# Substitutions in a nanobody directed at a bacterial amidase

The target is a bacterial N-acetylmuramoyl-L-alanine amidase, an enzyme that cleaves stem peptides from the glycan strands of the cell wall. The site combines helix, strand and loop residues near the end of the target chain with a short stretch near its beginning.

Target sequence: MRKITLIVIHCSANKAGSALRAADIDRYHRSLGWKCCGYHYVIPTDGTIEAGRPPEMTGAHCKDHNSHSIGICYIGGLDNDGKKPKDTRTEAQKAALRKLIEQLHQRYPKALIVGHHDLNRQKACPCFHVTAEYIDLQP

Starting nanobody (VHH) sequence: QLQLVESGGGLVQAGGSMRLSCAASGFTGDALMGWHRQAPGKQRELVAKIFFESTYYDDSVKGRFTISRDNTKNTVYLQMNSLKVEDTAVYYCAAGGVVRGEIKEYWGQGTQVTVSS

Here is the predicted structure of the unmutated complex.
């Protein structure tokens, strides 16, 4: 099994209220020539926790960190005009993210929980302070 | 060489204050850092942790203890105010880091804090 040391949170960079789901991300990533959805989990705006790439497979979501991480993507991350990064998480998405991260923390108790921005300072993704929000679940 | 060295412990009267320091040689400013303590006959427990700019405290110390980090000195501090006899313990500095996809836990040797009534 892959040794997981990071749980990395992403947004899809879609407008607030986007109706996209894991299947849409999968279709898009395959159109780029990828094997399947690069994230292991996708959380649409309704808060459903949907499967992406199997956790045992290396993801395609964070350069230099794919081999040792779980990638979680919530649908959203841009304002209503699609121009500015914004924390667009619905309350259902916030609850789902926390529930999923708690489950992953039980399975990977030593994994650090970070946002994409924490690993690549040029990105605004996932448009909220992951390290602050989940400090209680850090190892 | 990655090393944690605690200092600042000692004897203090209840109600008093004390500051612990942890020299964190070889760690970067993005490491998860924390303080734990172990009282006689008890298991080691988390006191406080800091990750980037975010802090977390055990309920028993909230409002009395403050964790901080000075990245220019690679040092983590624990300011302990309004000390109680039940705060008596060996205090350990801890660090986590990711190296080539592996998390390593590092622990200092501990510093004794004794709070007398």
């Amino acid at each position: 099994m892959r040794k997981i040391t990071l749980i990395v949170i992403h947004c899809s960079a879609n407008k607030a209220g986007s109706a996209l789901r894991a299947a849409d991300i999968d279709r898009y990533h395959r159109s780029l020539g990828w094997k399947c959805c690069g994230y292991h989990y996708v959380i649409p705006t309704d808060g459903t926790i949907e499967a992406g790439r199997p956790p045992e497979m290396t993801g395609a979501h964070c350069k230099d960190h794919n081999s040792h991480s779980i990638g979680i993507c919530y649908i959203g991350g841009l304002d209503n005009d699609g121009k500015k990064p914004k924390d667009t998480r619905t309350e259902a998405q916030k609850a789902a993210l926390r529930k999923l991260i708690e489950q992953l923390h039980q399975r990977y108790p030593k994994a650090l929980i970070v946002g994409h921005h924490d690993l690549n300072r040029q990105k605004a993704c996932p448009c909220f302070h992951v390290t602050a929000e989940y400090i209680d679940l850090q190892p | 060489q990655l090393q944690l060295v605690e200092s600042g412990g000692g004897l203090v009267q209840a109600g008093g204050s004390m500051r612990l320091s942890c020299a964190a040689s070889g760690f970067t400013g993005d490491a998860l850092m924390g303080w734990h303590r172990q009282a006689p006959g008890k298991q080691r427990e988390l006191v406080a942790k800091i990750f980037f700019e975010s802090t977390y405290y055990d309920d028993s110390v909230k409002g009395r203890f403050t964790i901080s980090r000075d990245n220019t000195k690679n040092t983590v501090y624990l300011q302990m105010n309004s000390l109680k006899v039940e705060d008596t313990a060996v205090y350990y500095c801890a660090a986590g880091g990711v190296v080539r996809g592996e998390i390593k836990e590092y622990w200092g040797q501990g510093t004794q804090v004794t709070v007398s009534s």

Structures and outcomes alike are computed, not measured, with each effect read from a comparison of predicted interfaces. Each round is judged against the working design, meaning the best variant up to that point. Residues are numbered sequentially along each chain, not by an antibody scheme.

## Round 1: S54→G

The substitution S54→G removes a CDR2 serine that rests against target helix residues A132 and I135 and hydrogen-bonds to the A132 backbone. Predicted binding is much stronger, and the variant becomes the working design.

G54 only grazes the target, but contacts appear elsewhere: binder K49 meets target I135, the backbone of binder F51 hydrogen-bonds to target T131, and binder E53 lies against target H129. Removing the side chain probably lets the loop settle closer to the helix.

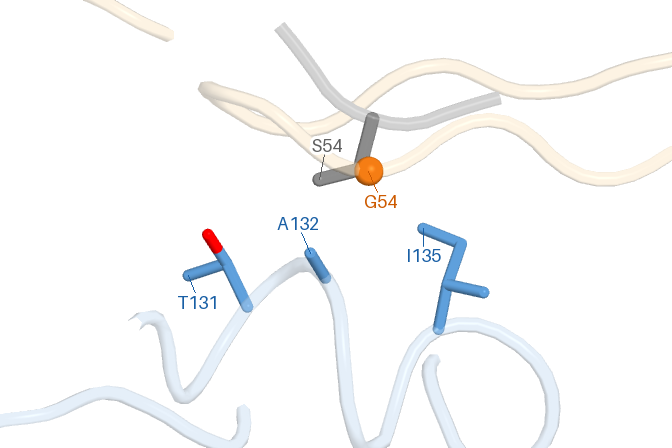
Binder S54→G, with the old side chain in gray, the new residue in orange, and target T131, A132 and I135 in blue. Each close-up shows one of several predicted models, with close polar atoms joined by dashes; the text counts only contacts that most of the models share.

## Round 2: G96→R

In CDR3, G96→R replaces a glycine that has no stable contact with the target. The variant comes out ahead in the prediction and is carried forward.

R96 lies against P139, the last residue of the target chain. The long side chain likely helps by reaching a surface that glycine cannot.

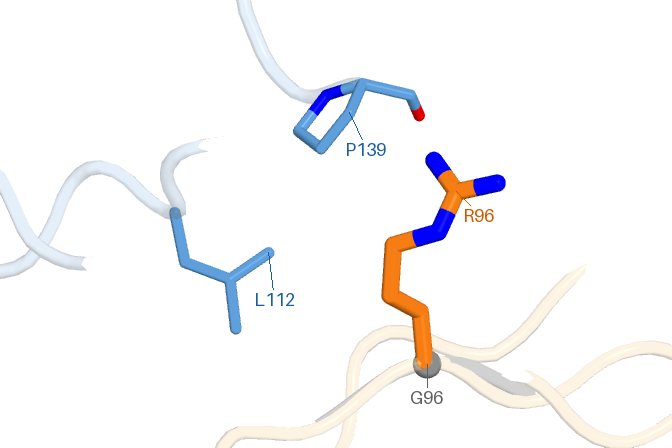
Binder G96→R with target L112 and P139.

## Round 3: Y56→F

Y56→F removes the hydroxyl from a CDR2 tyrosine that sits against target I135 and D136. Predicted binding is essentially unchanged, and the working design keeps Y56.

F56 touches the same residues, which suggests that the ring supplies the contact and the hydroxyl adds little.

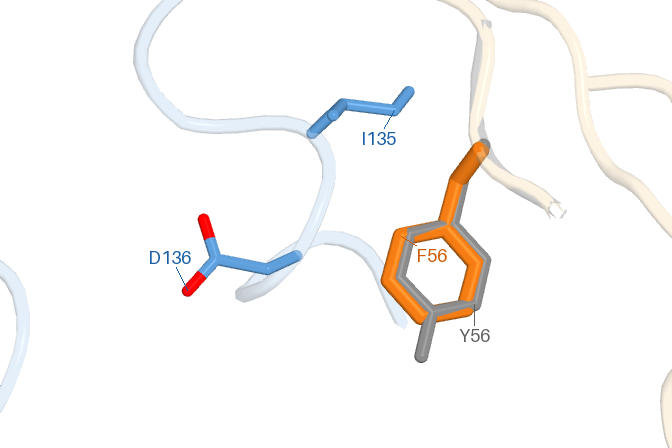
Binder Y56→F with target I135 and D136.

## Round 4: Y56→V

Y56→V exchanges the same ring, still against target I135 and D136, for a short branched side chain. This variant comes out behind in the prediction and is set aside.

V56 reaches I135 but not D136. Binder K49 also loses its packing and hydrogen bond with target I135, and gains a bond to the backbone of target P139. Since phenylalanine is tolerated, an aromatic ring probably serves both to span this part of the helix and to hold K49 in place.

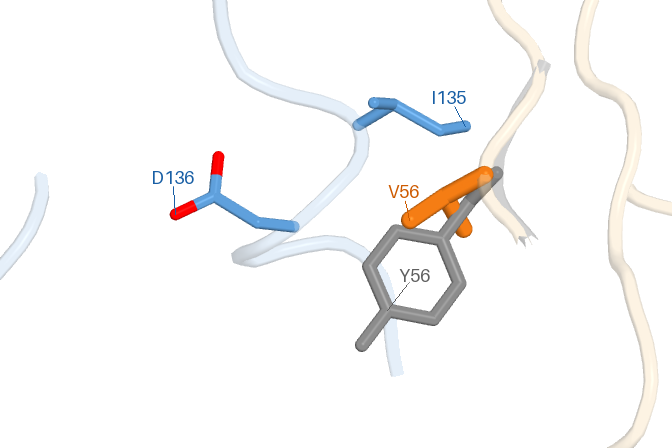
Binder Y56→V with target I135 and D136.

## Round 5: F51→N, F52→R and T55→I

This round combines F51→N, F52→R and T55→I in CDR2. Binder F51 nestles among target L112, V114, T131 and Q138, F52 lies against target D118 and T131, and T55 only brushes target I135. Predicted binding is far weaker, and none of the substitutions is kept.

The nanobody can no longer be placed reliably, so new contacts cannot be described. Replacing both rings with polar side chains plausibly strips the interface of its hydrophobic center, although the individual effects cannot be separated.

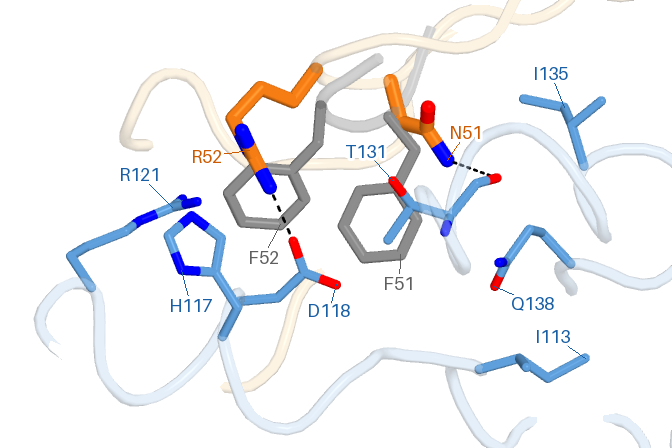
Binder F51→N and F52→R with target residues including D118, T131, I135 and Q138.

## Round 6: T28→I, E53→R and G97→R

T28→I, E53→R and G97→R alter one position in each CDR. Binder T28 has no stable target contact, and G97 skims target L112. Binder E53 touches target H129 and hydrogen-bonds to T131, with its negative charge close to that of target D118. The combination comes out ahead in the prediction, and all three substitutions enter the working design.

R53 rests on target H129 and hydrogen-bonds to it, while I28 and R97 engage the target no more than their predecessors. Relief of the repulsion with D118 is one possible reason, but this round does not isolate it.

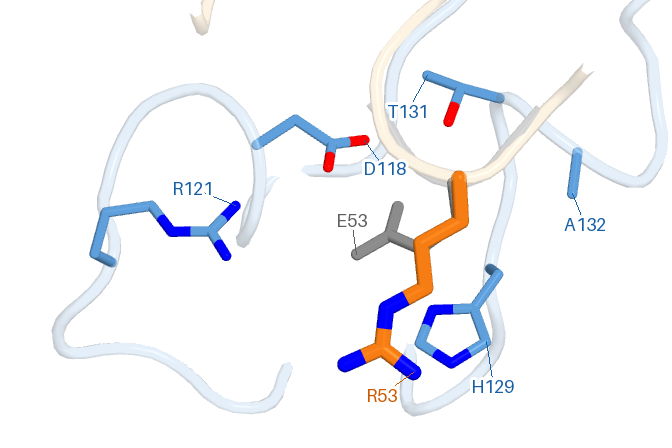
Binder E53→R with target D118, R121, H129, T131 and A132.

## Round 7: L32→Y, F52→Y and G101→A

L32→Y, F52→Y and G101→A each enlarge a binder residue. L32 in CDR1 contacts target L112, Q138 and P139, F52 contacts target D118 and T131, and the G101 backbone hydrogen-bonds to target T5. The variant falls far behind in the prediction, leaving the working design as it is.

Y32 gains a hydrogen bond to the target P139 backbone but loses L112. The other positions keep their contacts, with Y52 adding a bond to the target D118 backbone and A101 touching target H68. A poor fit of the bulkier Y32 may outweigh these additions, though any of the substitutions could contribute.

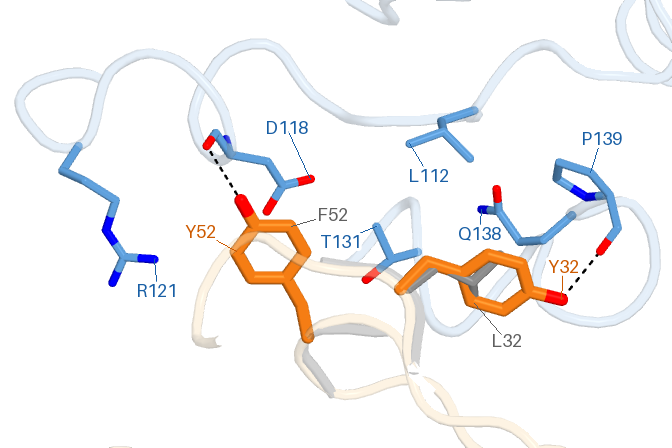
Binder L32→Y and F52→Y with target residues including L112, D118, T131, Q138 and P139.

## Round 8: K49→L

K49→L replaces a binder lysine that lies along target I135 and hydrogen-bonds to the backbone of I135 and Q138. Predicted binding is much weaker, so K49 stays.

The nanobody adopts a different pose, with L49 against target P54 and E56, away from the original site. A leucine side chain cannot donate hydrogen bonds, so the lysine amino group probably acts as an anchor that helps set the orientation.

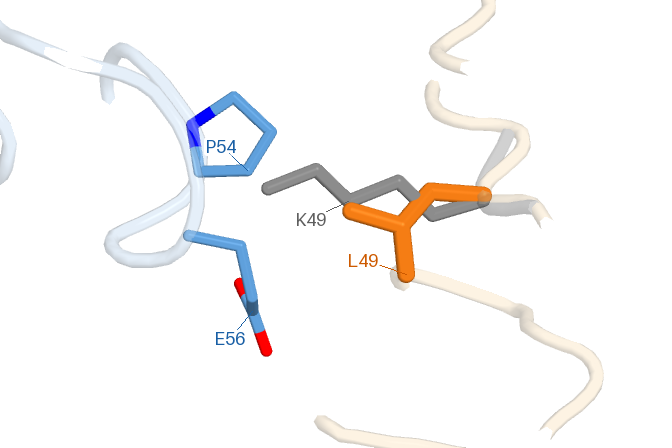
Binder K49→L with target P54 and E56, the previous binder being superimposed on the new pose.

## Round 9: F52→Y, R53→L and T55→W

F52→Y, R53→L and T55→W all fall in CDR2. Beforehand, F52 touches target D118 and T131, R53 contacts and hydrogen-bonds to target H129, and T55 grazes target I135. The prediction puts this variant far behind, and it is not retained.

Y52 again bonds to the target D118 backbone. L53 stays against H129 without the hydrogen bond, and its backbone bonds to target T131. W55 hardly engages I135, and binder E102 gains a salt bridge with target K3. These contacts do not explain so large a loss.

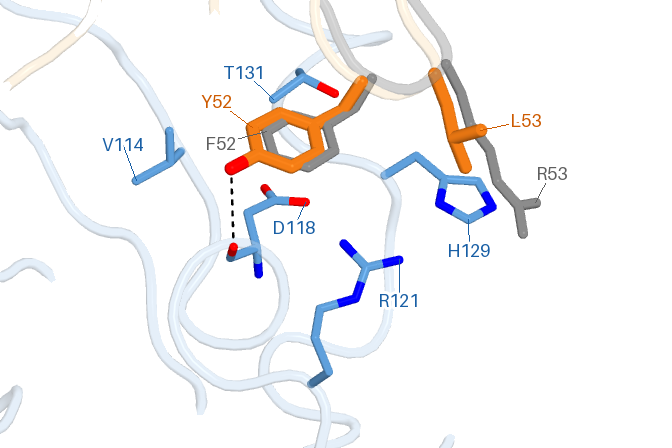
Binder F52→Y and R53→L with target V114, D118, R121, H129 and T131.

## Round 10: V99→I

V99→I lengthens a CDR3 side chain that makes no persistent target contact. The two designs come out about level in the prediction, and V99 remains.

I99 also has no stable partner on the target, so the extra carbon presumably has nothing to act on.

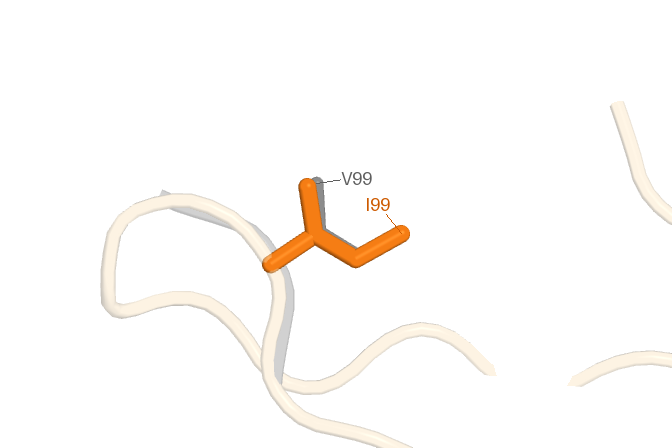
Binder V99→I, with no target residue near enough to be drawn.

## Round 11: I103→L

I103→L shifts the branch point of a CDR3 side chain that rests on target T5 and K110. There is no appreciable change in predicted binding, and the working design keeps I103.

L103 retains target K110 and trades T5 for L112. The exchange appears even, suggesting that this spot accepts either aliphatic shape.

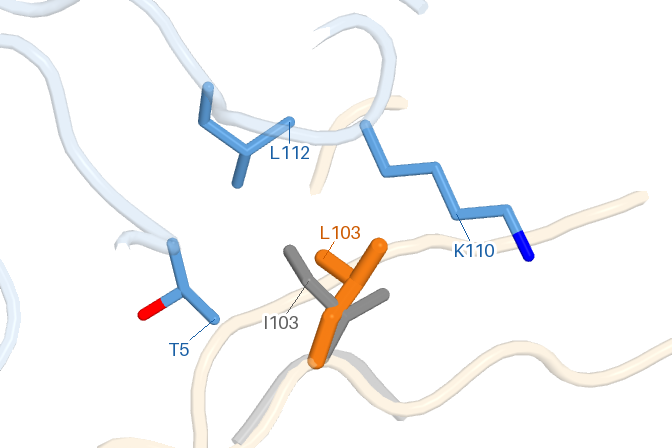
Binder I103→L with target T5, K110 and L112.

## Round 12: V98→D

V98→D puts a negative charge where the binder valine contacts target T5 and L6. Predicted binding stays about the same, and the substitution is not adopted.

D98 still touches L6 and hydrogen-bonds to target T5 and H68, while the backbone of binder G101 loses its bond to T5. The new polar contacts may just offset that loss and the cost of removing water from a carboxylate.

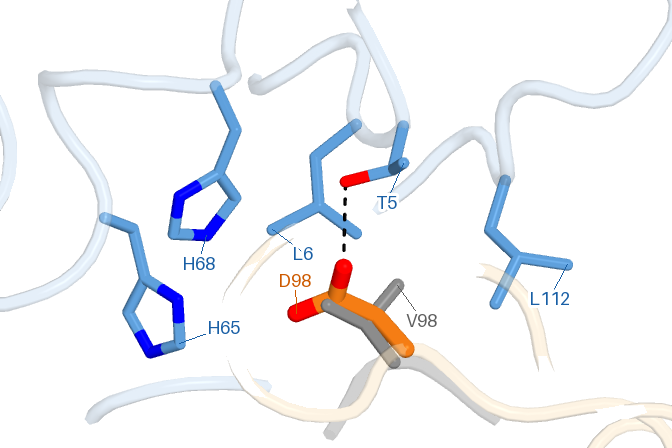
Binder V98→D with target T5, L6, H65, H68 and L112.

## Round 13: F51→N, T55→V and R97→L

Here F51→N is combined with T55→V and R97→L. Binder F51 contacts target L112, V114, T131 and Q138, whereas T55 and R97 merely brush target I135 and L112, respectively. Predicted binding is far weaker, and the working design stands.

As in round 5, no reliable pose emerges. Both variants contain F51→N, and this one retains F52, so loss of the F51 ring is the likeliest cause, although that substitution is not tested alone.

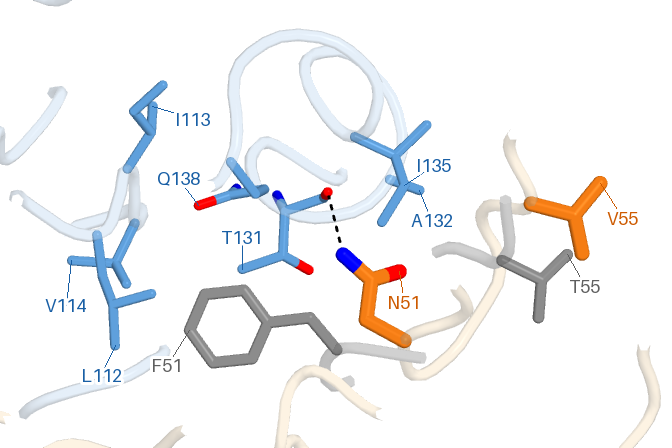
Binder F51→N and T55→V with target residues including L112, V114, T131, I135 and Q138.

## Round 14: D30→N, R53→E and R97→Q

D30→N and R97→Q accompany R53→E, which restores the starting glutamate. Binder D30 has no stable target contact, R53 touches and hydrogen-bonds to target H129, and R97 skims target L112. The variant is roughly on a par with the working design in the prediction and does not replace it.

N30 and Q97 add no contacts. E53 again sits near the like charge of target D118, but touches H129 and bonds through its backbone to T131. This weakens the case that charge relief alone accounts for round 6, whose gain the contacts leave unresolved.

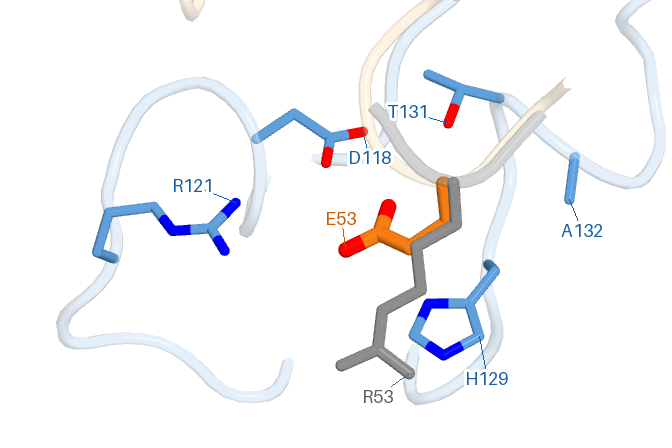
Binder R53→E with target D118, R121, H129, T131 and A132.

## Round 15: F52→Y, R96→Y and G101→A

F52→Y and G101→A now appear with R96→Y. In the working design, F52 lies against target D118 and T131, R96 against target P139, and the G101 backbone bonds to target T5. Predicted binding is little changed, and none of the substitutions is carried forward.

Y96 spreads across target K110, L112 and P139 and hydrogen-bonds to the K110 backbone. Y52 and A101 repeat their contacts from round 7. Their tolerance here points toward L32→Y as the liability in that round, unless Y96 is compensating for a cost they impose.

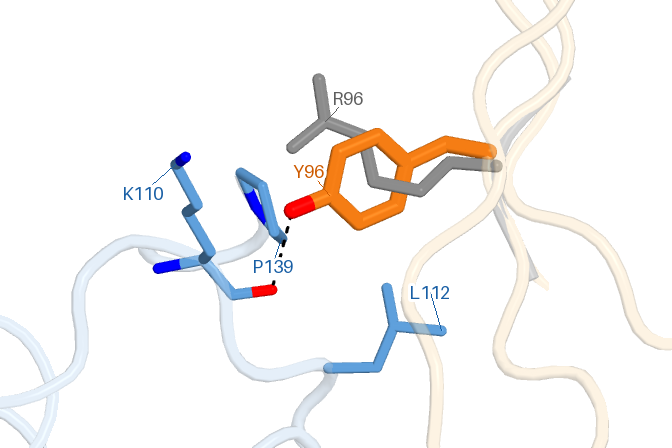
Binder R96→Y with target K110, L112 and P139.

## The best design

The best variant is the working design from round 6, carrying T28→I, E53→R, S54→G, G96→R and G97→R. Its predicted binding is much stronger than that of the start, and its interface is modelled with confidence.

Final nanobody sequence: QLQLVESGGGLVQAGGSMRLSCAASGFIGDALMGWHRQAPGKQRELVAKIFFRGTYYDDSVKGRFTISRDNTKNTVYLQMNSLKVEDTAVYYCAARRVVRGEIKEYWGQGTQVTVSS

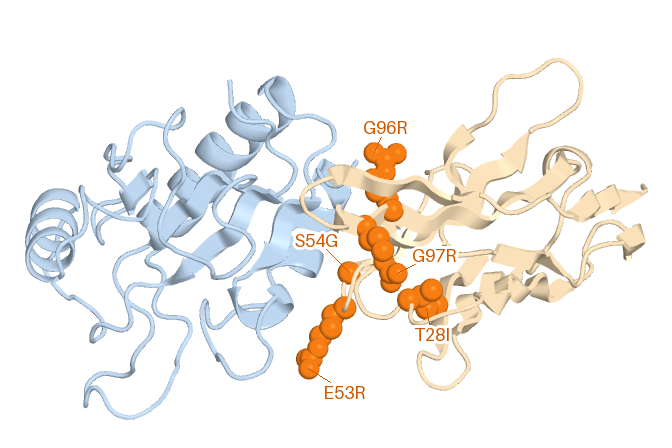
The whole final complex, with the target in pale blue, the binder in pale orange, and side chains that differ from the start as orange spheres.

## What this target wants from a binder

The predictions favor an interface built around CDR2. Binder F51 supplies a hydrophobic ring over target L112 and V114, with aromatic F52 beside it on target D118 and T131. Lysine at binder position 49 donates hydrogen bonds to the target backbone at I135 and Q138. Position 56 favors an aromatic ring, either tyrosine or phenylalanine, and position 54 favors glycine over serine, apparently because it allows a closer approach.

Around this core, binder L32 and R96 cover the end of the target chain, with arginine preferred to glycine at position 96. Other CDR3 positions are more permissive: valine or aspartate serves at 98, valine or isoleucine at 99, and isoleucine or leucine at 103. No individual preference is established at 28, 53 or 97.

The predictions argue against leucine at binder position 49 and valine at 56. Less directly, combined substitutions argue against asparagine at 51, tyrosine at 32, and leucine at 53 together with tyrosine at 52 and tryptophan at 55. Extra hydrogen bonds do not reliably strengthen predicted binding, and the favored designs keep the aromatic core and the lysine anchor close against the target.